Client: The target is a CsoR family copper-sensing transcriptional repressor from Candidatus Hakubella thermalkaliphila: MSCYLKGKDKILIRLKRMEGQVRGIQRMVQQGKYCIDILTQLSSVMAASQKLGLIVLENHIQGCVRDTVSHKRDNASVEELVKVIQEFVKS

The starting binder is a nanobody, numbered sequentially along its chain: QVQLQESGGGLVQAGGSLRLSCAASAASDDIVLTGWYRQAPGKERAAAAAANIFGGTIAADSVKGRFTISRDNAKNTVYLQMNSLKPEDTAVYYCAALDDGEEGYTYWGQGTQVTVSS

Computed backbone of the complex, before any changes:
């Protein structure tokens, strides 16, 4: 099981919230709301997505750190975590 | 429940500057964007500038280059630096905070008046 899946329910709840945000933006476009107001809502969705990515990463780190402590000397999991963090920060 | 309090509004001559502050009464893990909206007499309220929690910023074309939004996370406070003010910037300015809940819940402050005289 992938380490982050221990937090699956929390992740799915937040995805459902983002789906609702996107549907709200659809209604704003249909109603002809100002461009800046639509862009503001899109910025909110982008931030919500980034926040969720950090939650997934946090759950993965916590799960993999726990597994590494149990094995005492498995550095491969730590190196993988560092790479994942580096790639997420760059995105 | 988040409560927002604006400060820093007032009367200023054209070409002048003001700095608005918006302090949140409590931290909320659900807030992903904070911004400033304004409502001029006879007009609908519209976003002027906003910043998300990761530093992305958006500004209306009418204020780009003149208004700068910044954030102090330690104080739960968002600032709007308003430079080169024009009479058309006269409006009630509202702080707003958007959470990542369904439908994009928005918390609003009470508003602060900014008046720019010729």
């Amino acid at each position: 099981m992938s380490c982050y899946l221990k937090g699956k329910d929390k992740i799915l709840i937040r995805l459902k919230r983002m789906e609702g945000q996107v549907r709200g933006i659809q209604r704003m476009v249909q109603q002809g709301k100002y461009c800046i107001d639509i862009l503001t809502q899109l910025s909110s969705v982008m931030a919500a997505s980034q926040k969720l990515g950090l939650i997934v990463l946090e759950n993965h780190i916590q799960g993999c750190v726990r597994d590494t402590v149990s094995h005492k000397r498995d550095n491969a999991s730590v190196e993988e975590l560092v790479k994942v963090i580096q790639e997420f920060v760059k995105s | 429940q988040v409560q927002l309090q604006e400060s820093g509004g007032g009367l200023v001559q054209a070409g002048g500057s003001l700095r608005l502050s918006c302090a949140a009464s409590a931290a909320s893990d659900d807030i992903v964007l904070t911004g400033w909206y304004r409502q001029a007499p006879g007009k609908e309220r519209a976003a002027a500038a906003a910043a998300n929690i990761f530093g992305g910023t958006i500004a209306a074309d009418s204020v780009k280059g003149r208004f700068t939004i910044s954030r102090d996370n330690a104080k739960n406070t968002v600032y709007l630096q308003m430079n080169s003010l024009k009479p058309e910037d006269t409006a009630v300015y509202y702080c707003a905070a958007l959470d990542d809940g369904e439908e994009g819940y928005t918390y609003w402050g009470q508003g602060t008046q900014v008046t720019v005289s010729s």

What is the site like?

Consultant: It is mostly helical. The target offers a basic group (Arg14, Arg17, Arg23, Arg27, Lys51), small residues (Thr40, Ser43, Ser44, Ala47, Ala48) and hydrophobic ones (Ile36, Leu39, Leu54). All structures and outcomes here are computed, not measured.

Client: The binder's Leu33, in CDR1, rests on the target's Thr40, Ser43 and Ser44. Tell me what Leu33→Ile does to affinity.

Consultant: It sharply lowers predicted affinity, leaving no reliable pose. Isoleucine branches nearer the backbone, which may fit poorly in this version of the loop.

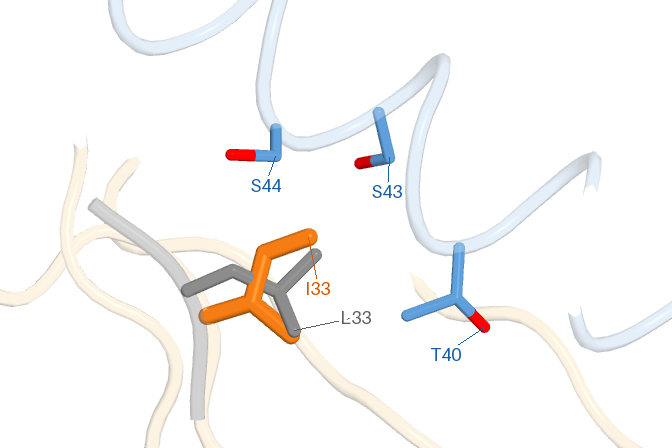
Leu33→Ile beside target Thr40, Ser43 and Ser44, with the old side chain gray, the new one orange and target residues blue. In every panel, a dashed line is a polar contact in that particular model; the discussion ignores those that don't recur across predictions.

Client: Val32, also in CDR1, lies against the target's Ser44, Ala47 and Ala48. Which way does binding move with Val32→Asn?

Consultant: Upward, in the prediction, and this becomes the parent sequence. Asn32 keeps Ala48 and hydrogen-bonds to the target's Lys51, which valine's side chain cannot do. That probably helps, though contacts also shift elsewhere.

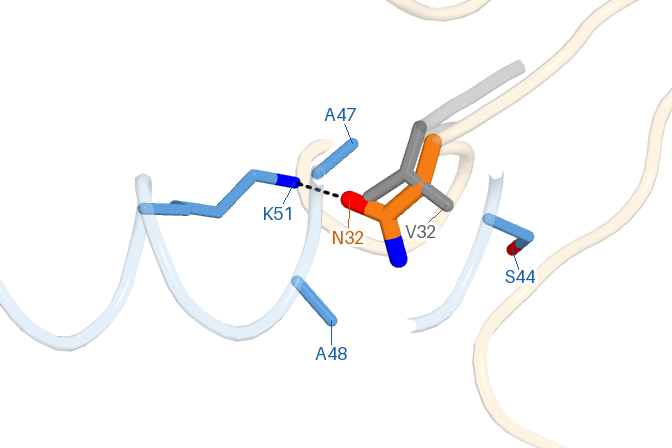
Val32→Asn with target Ser44, Ala47, Ala48 and Lys51.

Client: CDR1's Asp30 now forms a salt bridge with the target's Arg17. Hypothetically, would Asp30→Tyr make the binder worse or better?

Consultant: Better, as modelled, so it joins the parent sequence. Tyr30 lies against the target's Arg14 and Arg17. An aromatic ring can pack along arginine side chains, perhaps repaying the lost charge pair.

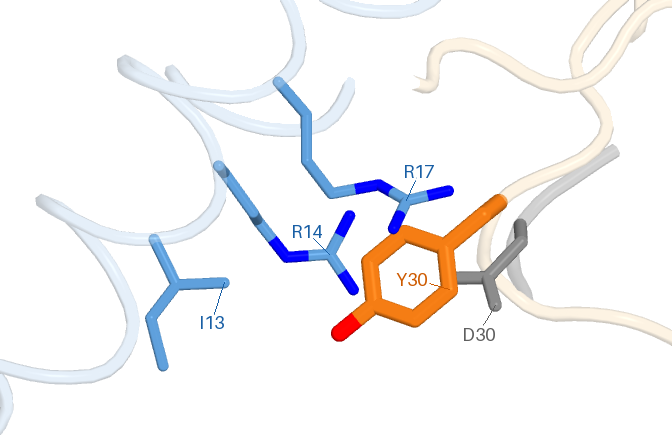
Asp30→Tyr with target Ile13, Arg14 and Arg17.

Client: Ile58, in CDR2, touches the target's Ile36, Leu39 and Ser43. Is Ile58→Phe a good idea or a bad one?

Consultant: A bad one; predicted binding drops steeply. Phe58 keeps those neighbors and adds Thr40, but the ring may be too bulky to sit comfortably.

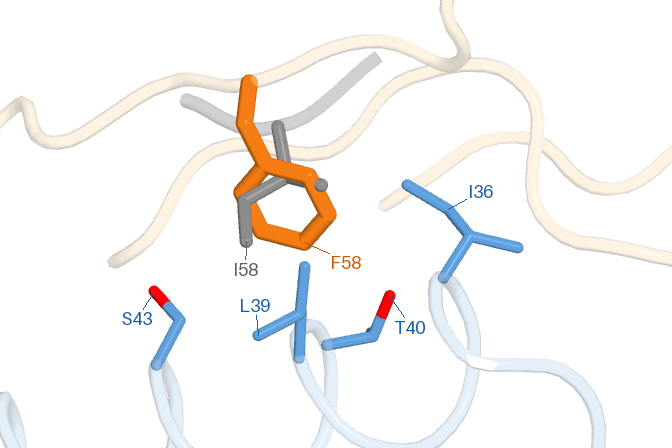
Ile58→Phe with target Ile36, Leu39, Thr40 and Ser43.

Client: Take Tyr30→Asp + Leu33→Ile + Ile58→Val + Asp99→Glu. The first three have the contacts just described, and CDR3's Asp99 pairs with the target's Arg17. Harmful or helpful?

Consultant: Helpful, by prediction, and all four enter the parent sequence. Asp30 regains Arg17, Ile33 touches Thr40 and Ser44, Val58 touches Leu39 and Thr40, and Glu99 has no lasting partner. The binder's Glu102 also reaches the target's Arg23 and Arg27. That new anchor may matter, but no single mutation can take the credit.

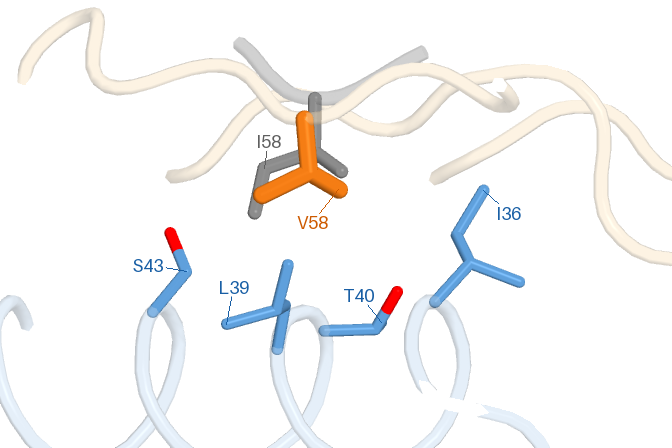
Ile58→Val with target Ile36, Leu39, Thr40 and Ser43.

Client: The binder's Asp30 and Asp100 both pair with the target's Arg17, Ile33 sits on Thr40 and Ser44, and Ile53 grazes Ala47 and Lys51. What does Asp30→Asn + Ile33→Ala + Ile53→Leu + Asp100→Glu do to affinity?

Consultant: It greatly lowers computed affinity, and no dependable pose emerges. Losing a charge and some packing could both hurt, but this design cannot separate the causes.

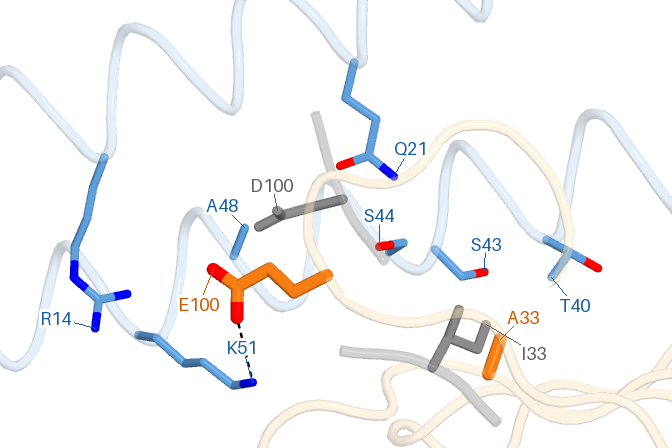
Asp100→Glu + Ile33→Ala with target Arg14, Gln21, Thr40, Ser43, Ser44, Ala48 and Lys51.

Client: CDR3's Glu102 lies against the target's Gly20, Arg23 and Arg27, holding Arg27 by a salt bridge and a backbone hydrogen bond. Which direction for Glu102→Thr?

Consultant: Steeply downward, in the model. Thr102 only brushes the target's Gln21 and Gln41. The binder's Glu103 picks up Arg27, but its Asp100 loses Arg17. Threonine probably lacks the reach and charge to anchor this loop.

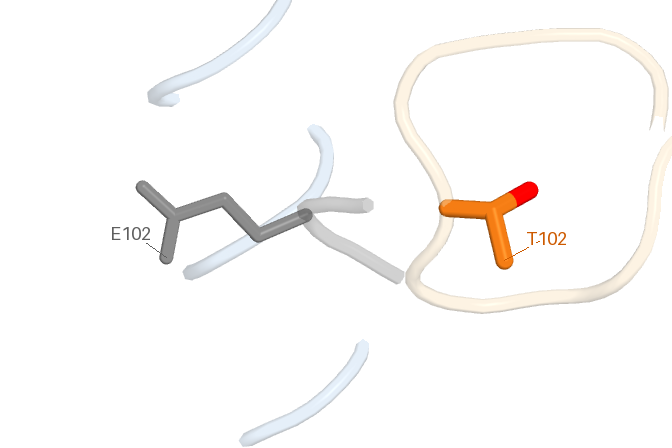
Glu102→Thr, with the old binder laid onto the new pose and no target residue near enough to draw.

Client: Ile33 contacts the target's Thr40 and Ser44. Would Ile33→Leu now be worse or better?

Consultant: Worse, the prediction says, although Leu33 regains Ser43. Leucine is favored in the starting design and isoleucine here, so the preference seems to depend on the surrounding residues. The contacts alone don't explain it.

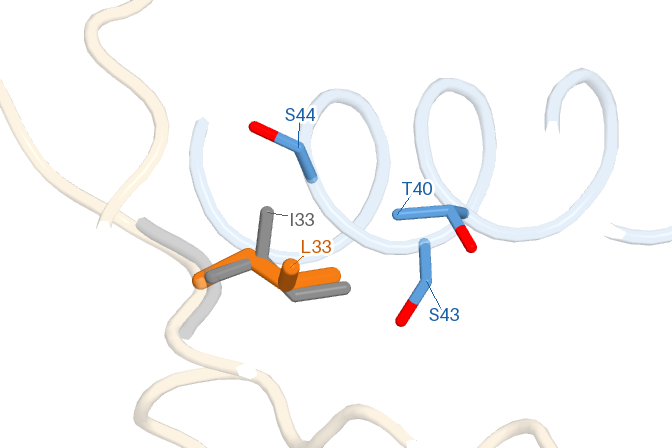
Ile33→Leu with target Thr40, Ser43 and Ser44.

Client: Phe54, in CDR2, nestles against the target's Ala47, Gln50, Lys51 and Leu54. Phe54→Tyr: good idea or bad?

Consultant: Neither, really. Predicted binding holds steady, and the parent sequence keeps phenylalanine. Tyr54 touches the same residues, suggesting that the ring does the work and the hydroxyl adds little.

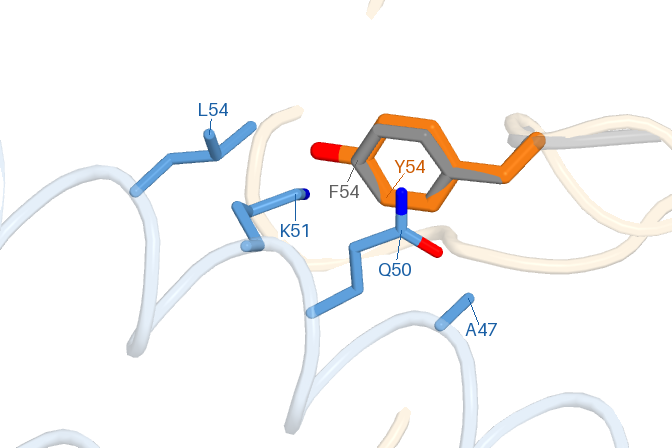
Phe54→Tyr with target Ala47, Gln50, Lys51 and Leu54.

Client: CDR1's Asp29 forms salt bridges with the target's Arg14, Arg17 and Lys51, while CDR3's Gly101 skims Arg17, Gly20 and Gln21. With Ile33 and Phe54 placed as before, is Asp29→His + Ile33→Val + Phe54→Ile + Gly101→Gln harmful or helpful?

Consultant: Very harmful to the modelled complex, which has no trustworthy pose. Removing a well-connected acid and an aromatic ring is a plausible cause, though any of the four could contribute.

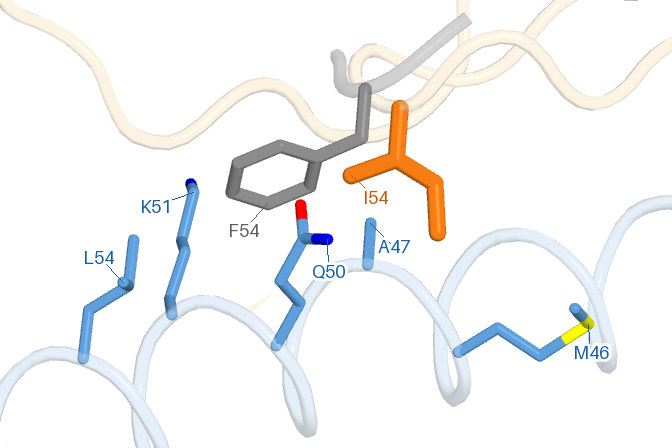
Phe54→Ile with target Met46, Ala47, Gln50, Lys51 and Leu54.

Client: The binder's Asp29, Asp100 and Gly101 all meet the target's Arg17, whereas its Ile31 has no stable contact. Tell me what Asp29→Tyr + Ile31→Leu + Asp100→Asn + Gly101→Asp does.

Consultant: It cuts expected affinity severely, and the binder's placement becomes uncertain. Two acids facing the basic patch disappear, and one added at 101 may not replace them. The individual effects remain unknown.

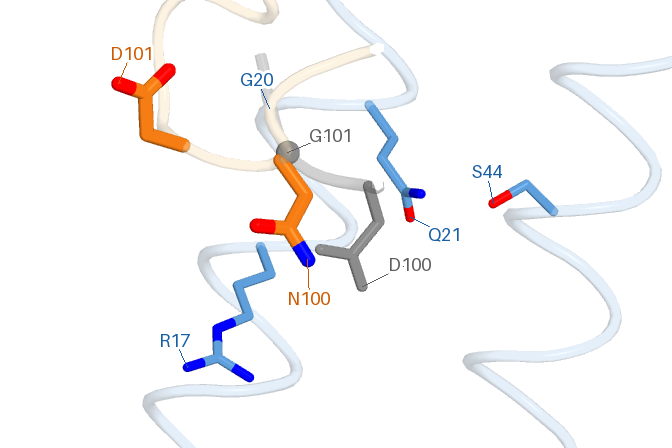
Asp100→Asn + Gly101→Asp with target Arg17, Gly20, Gln21 and Ser44.

Client: Asn32 touches the target's Ala47 and Ala48 and hydrogen-bonds to Lys51. Which way does binding go with Asn32→Val?

Consultant: Far downward, as computed, with no convincing pose. Asparagine beats valine in both backgrounds, which supports a role for that hydrogen bond.

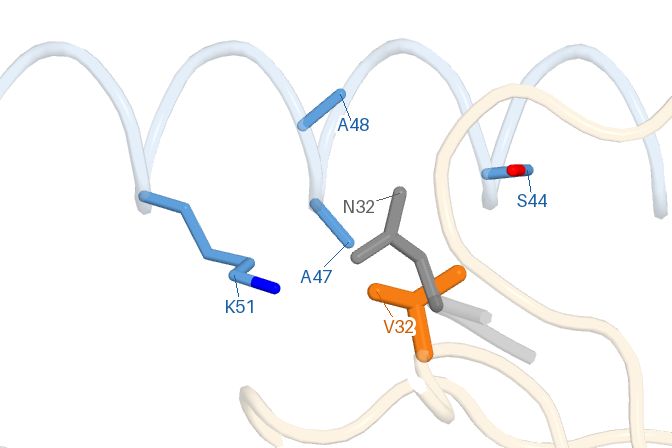
Asn32→Val with target Ser44, Ala47, Ala48 and Lys51.

Client: Gly56, in CDR2, only just reaches the target's Ser43. Would Gly56→Asp be worse or better?

Consultant: Neither, in the prediction, so glycine stays. Asp56 also just grazes Ser43 and finds no basic partner, so its charge presumably goes unused.

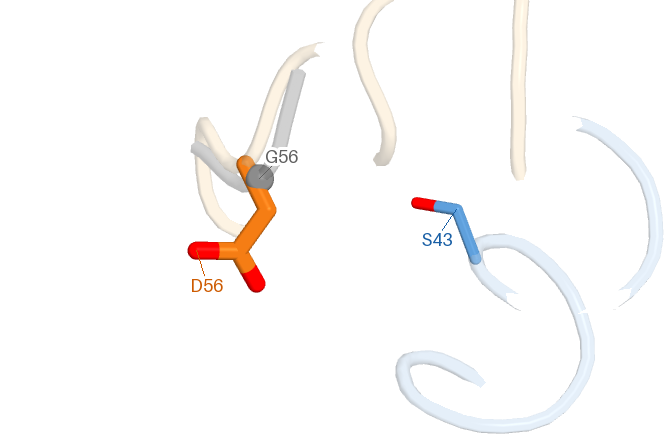
Gly56→Asp with target Ser43.

Client: Back to Phe54, on the target's Ala47, Gln50, Lys51 and Leu54. Is Phe54→Gln a good idea?

Consultant: A bad one; predicted binding plunges and no credible pose remains. Since tyrosine is tolerated, the patch probably needs a broad nonpolar face that flexible, polar glutamine lacks.

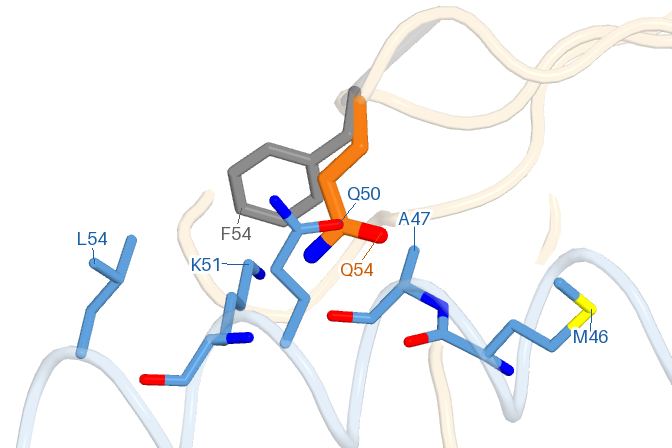
Phe54→Gln, with the variant laid onto the parent's pose, beside target Met46, Ala47, Gln50, Lys51 and Leu54.

Client: CDR2's Asn52 hydrogen-bonds to the side chain and backbone of the target's Ser43 and touches Ala47. Is Asn52→Leu harmful or helpful?

Consultant: Strongly harmful, as modelled. The binder shifts, putting Leu52 against Leu39, Thr40 and Ser43. Despite new contacts elsewhere, its Asp29 loses Arg14 and its Asp30 loses Arg17. Asparagine's hydrogen bonds probably hold the binder in register.

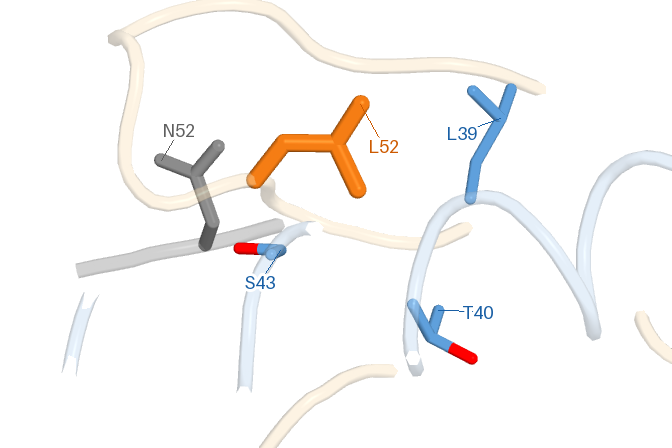
Asn52→Leu, with the old binder laid onto the new pose, beside target Leu39, Thr40 and Ser43.

Client: Ile53, in CDR2, lightly brushes the target's Ala47 and Lys51. What does Ile53→Val do to affinity?

Consultant: It leaves predicted affinity about unchanged, and isoleucine stays. Val53 makes the same faint contacts, so the missing methyl group likely contributes little.

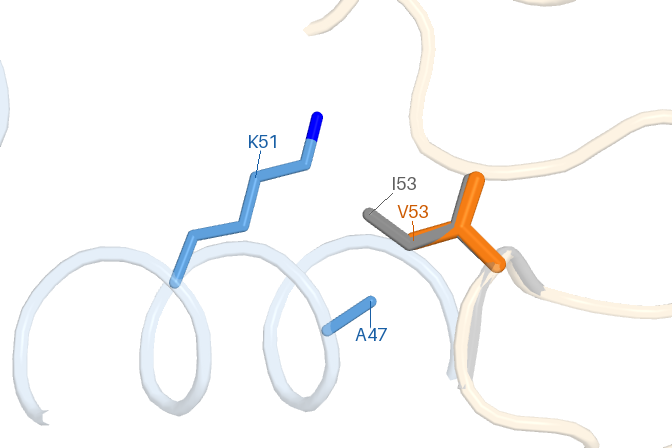
Ile53→Val with target Ala47 and Lys51.

Client: Asn32 sits by the target's Ala47 and Ala48, bonded to Lys51. Which direction for Asn32→Asp?

Consultant: Downward, by prediction. Asp32 keeps Ala48 and forms a salt bridge with Lys51, but loses Ala47, and the binder's Glu102 loses its backbone bond to Arg27. Lys51 already pairs with the binder's Asp29, so another acid may not repay the cost of shedding its water.

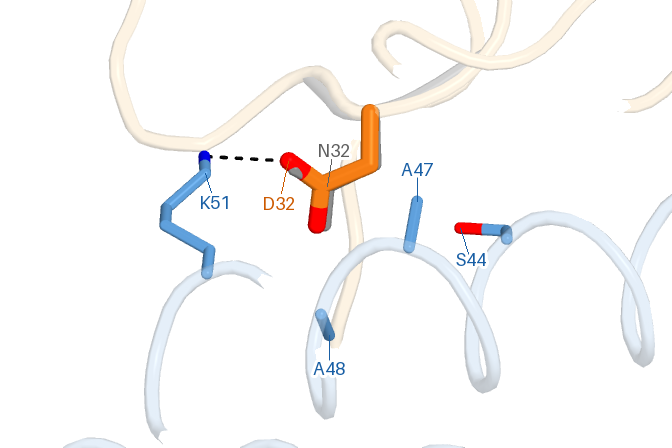
Asn32→Asp with target Ser44, Ala47, Ala48 and Lys51.

Client: Which design comes out best overall?

Consultant: The current parent sequence, which differs from the start by Val32→Asn + Leu33→Ile + Ile58→Val + Asp99→Glu. Its interface is confidently modelled and its predicted binding is far better than the starting design's: QVQLQESGGGLVQAGGSLRLSCAASAASDDINITGWYRQAPGKERAAAAAANIFGGTVAADSVKGRFTISRDNAKNTVYLQMNSLKPEDTAVYYCAALEDGEEGYTYWGQGTQVTVSS

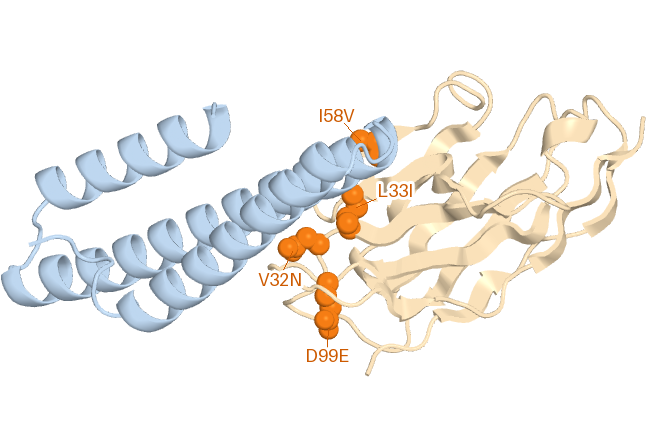
The whole final complex, with the target pale blue, the binder pale orange and side chains that differ from the start as orange spheres.

Client: So what does this target want from a binder?

Consultant: The predictions favor acids facing its basic residues: Glu102 at Arg27, and Asp29, Asp30 and Asp100 around Arg14, Arg17 and Lys51. Only Glu102 has direct support from a single mutation, and tyrosine outdoes aspartate at 30 in an earlier background.

In the middle of the site, they favor neutral hydrogen-bonding side chains: Asn32 for the target's Lys51 and Asn52 for its Ser43. Binder position 54 needs an aromatic ring against Ala47 and Leu54. Modest aliphatic residues suit 33 and 58, near the target's Thr40, though the best choice at 33 depends on context. Positions 53 and 56 tolerate valine and aspartate respectively, without gain.

The predictions argue against phenylalanine at 58, glutamine at 54, threonine at 102, aliphatic replacements for either asparagine, and an extra charge at 32.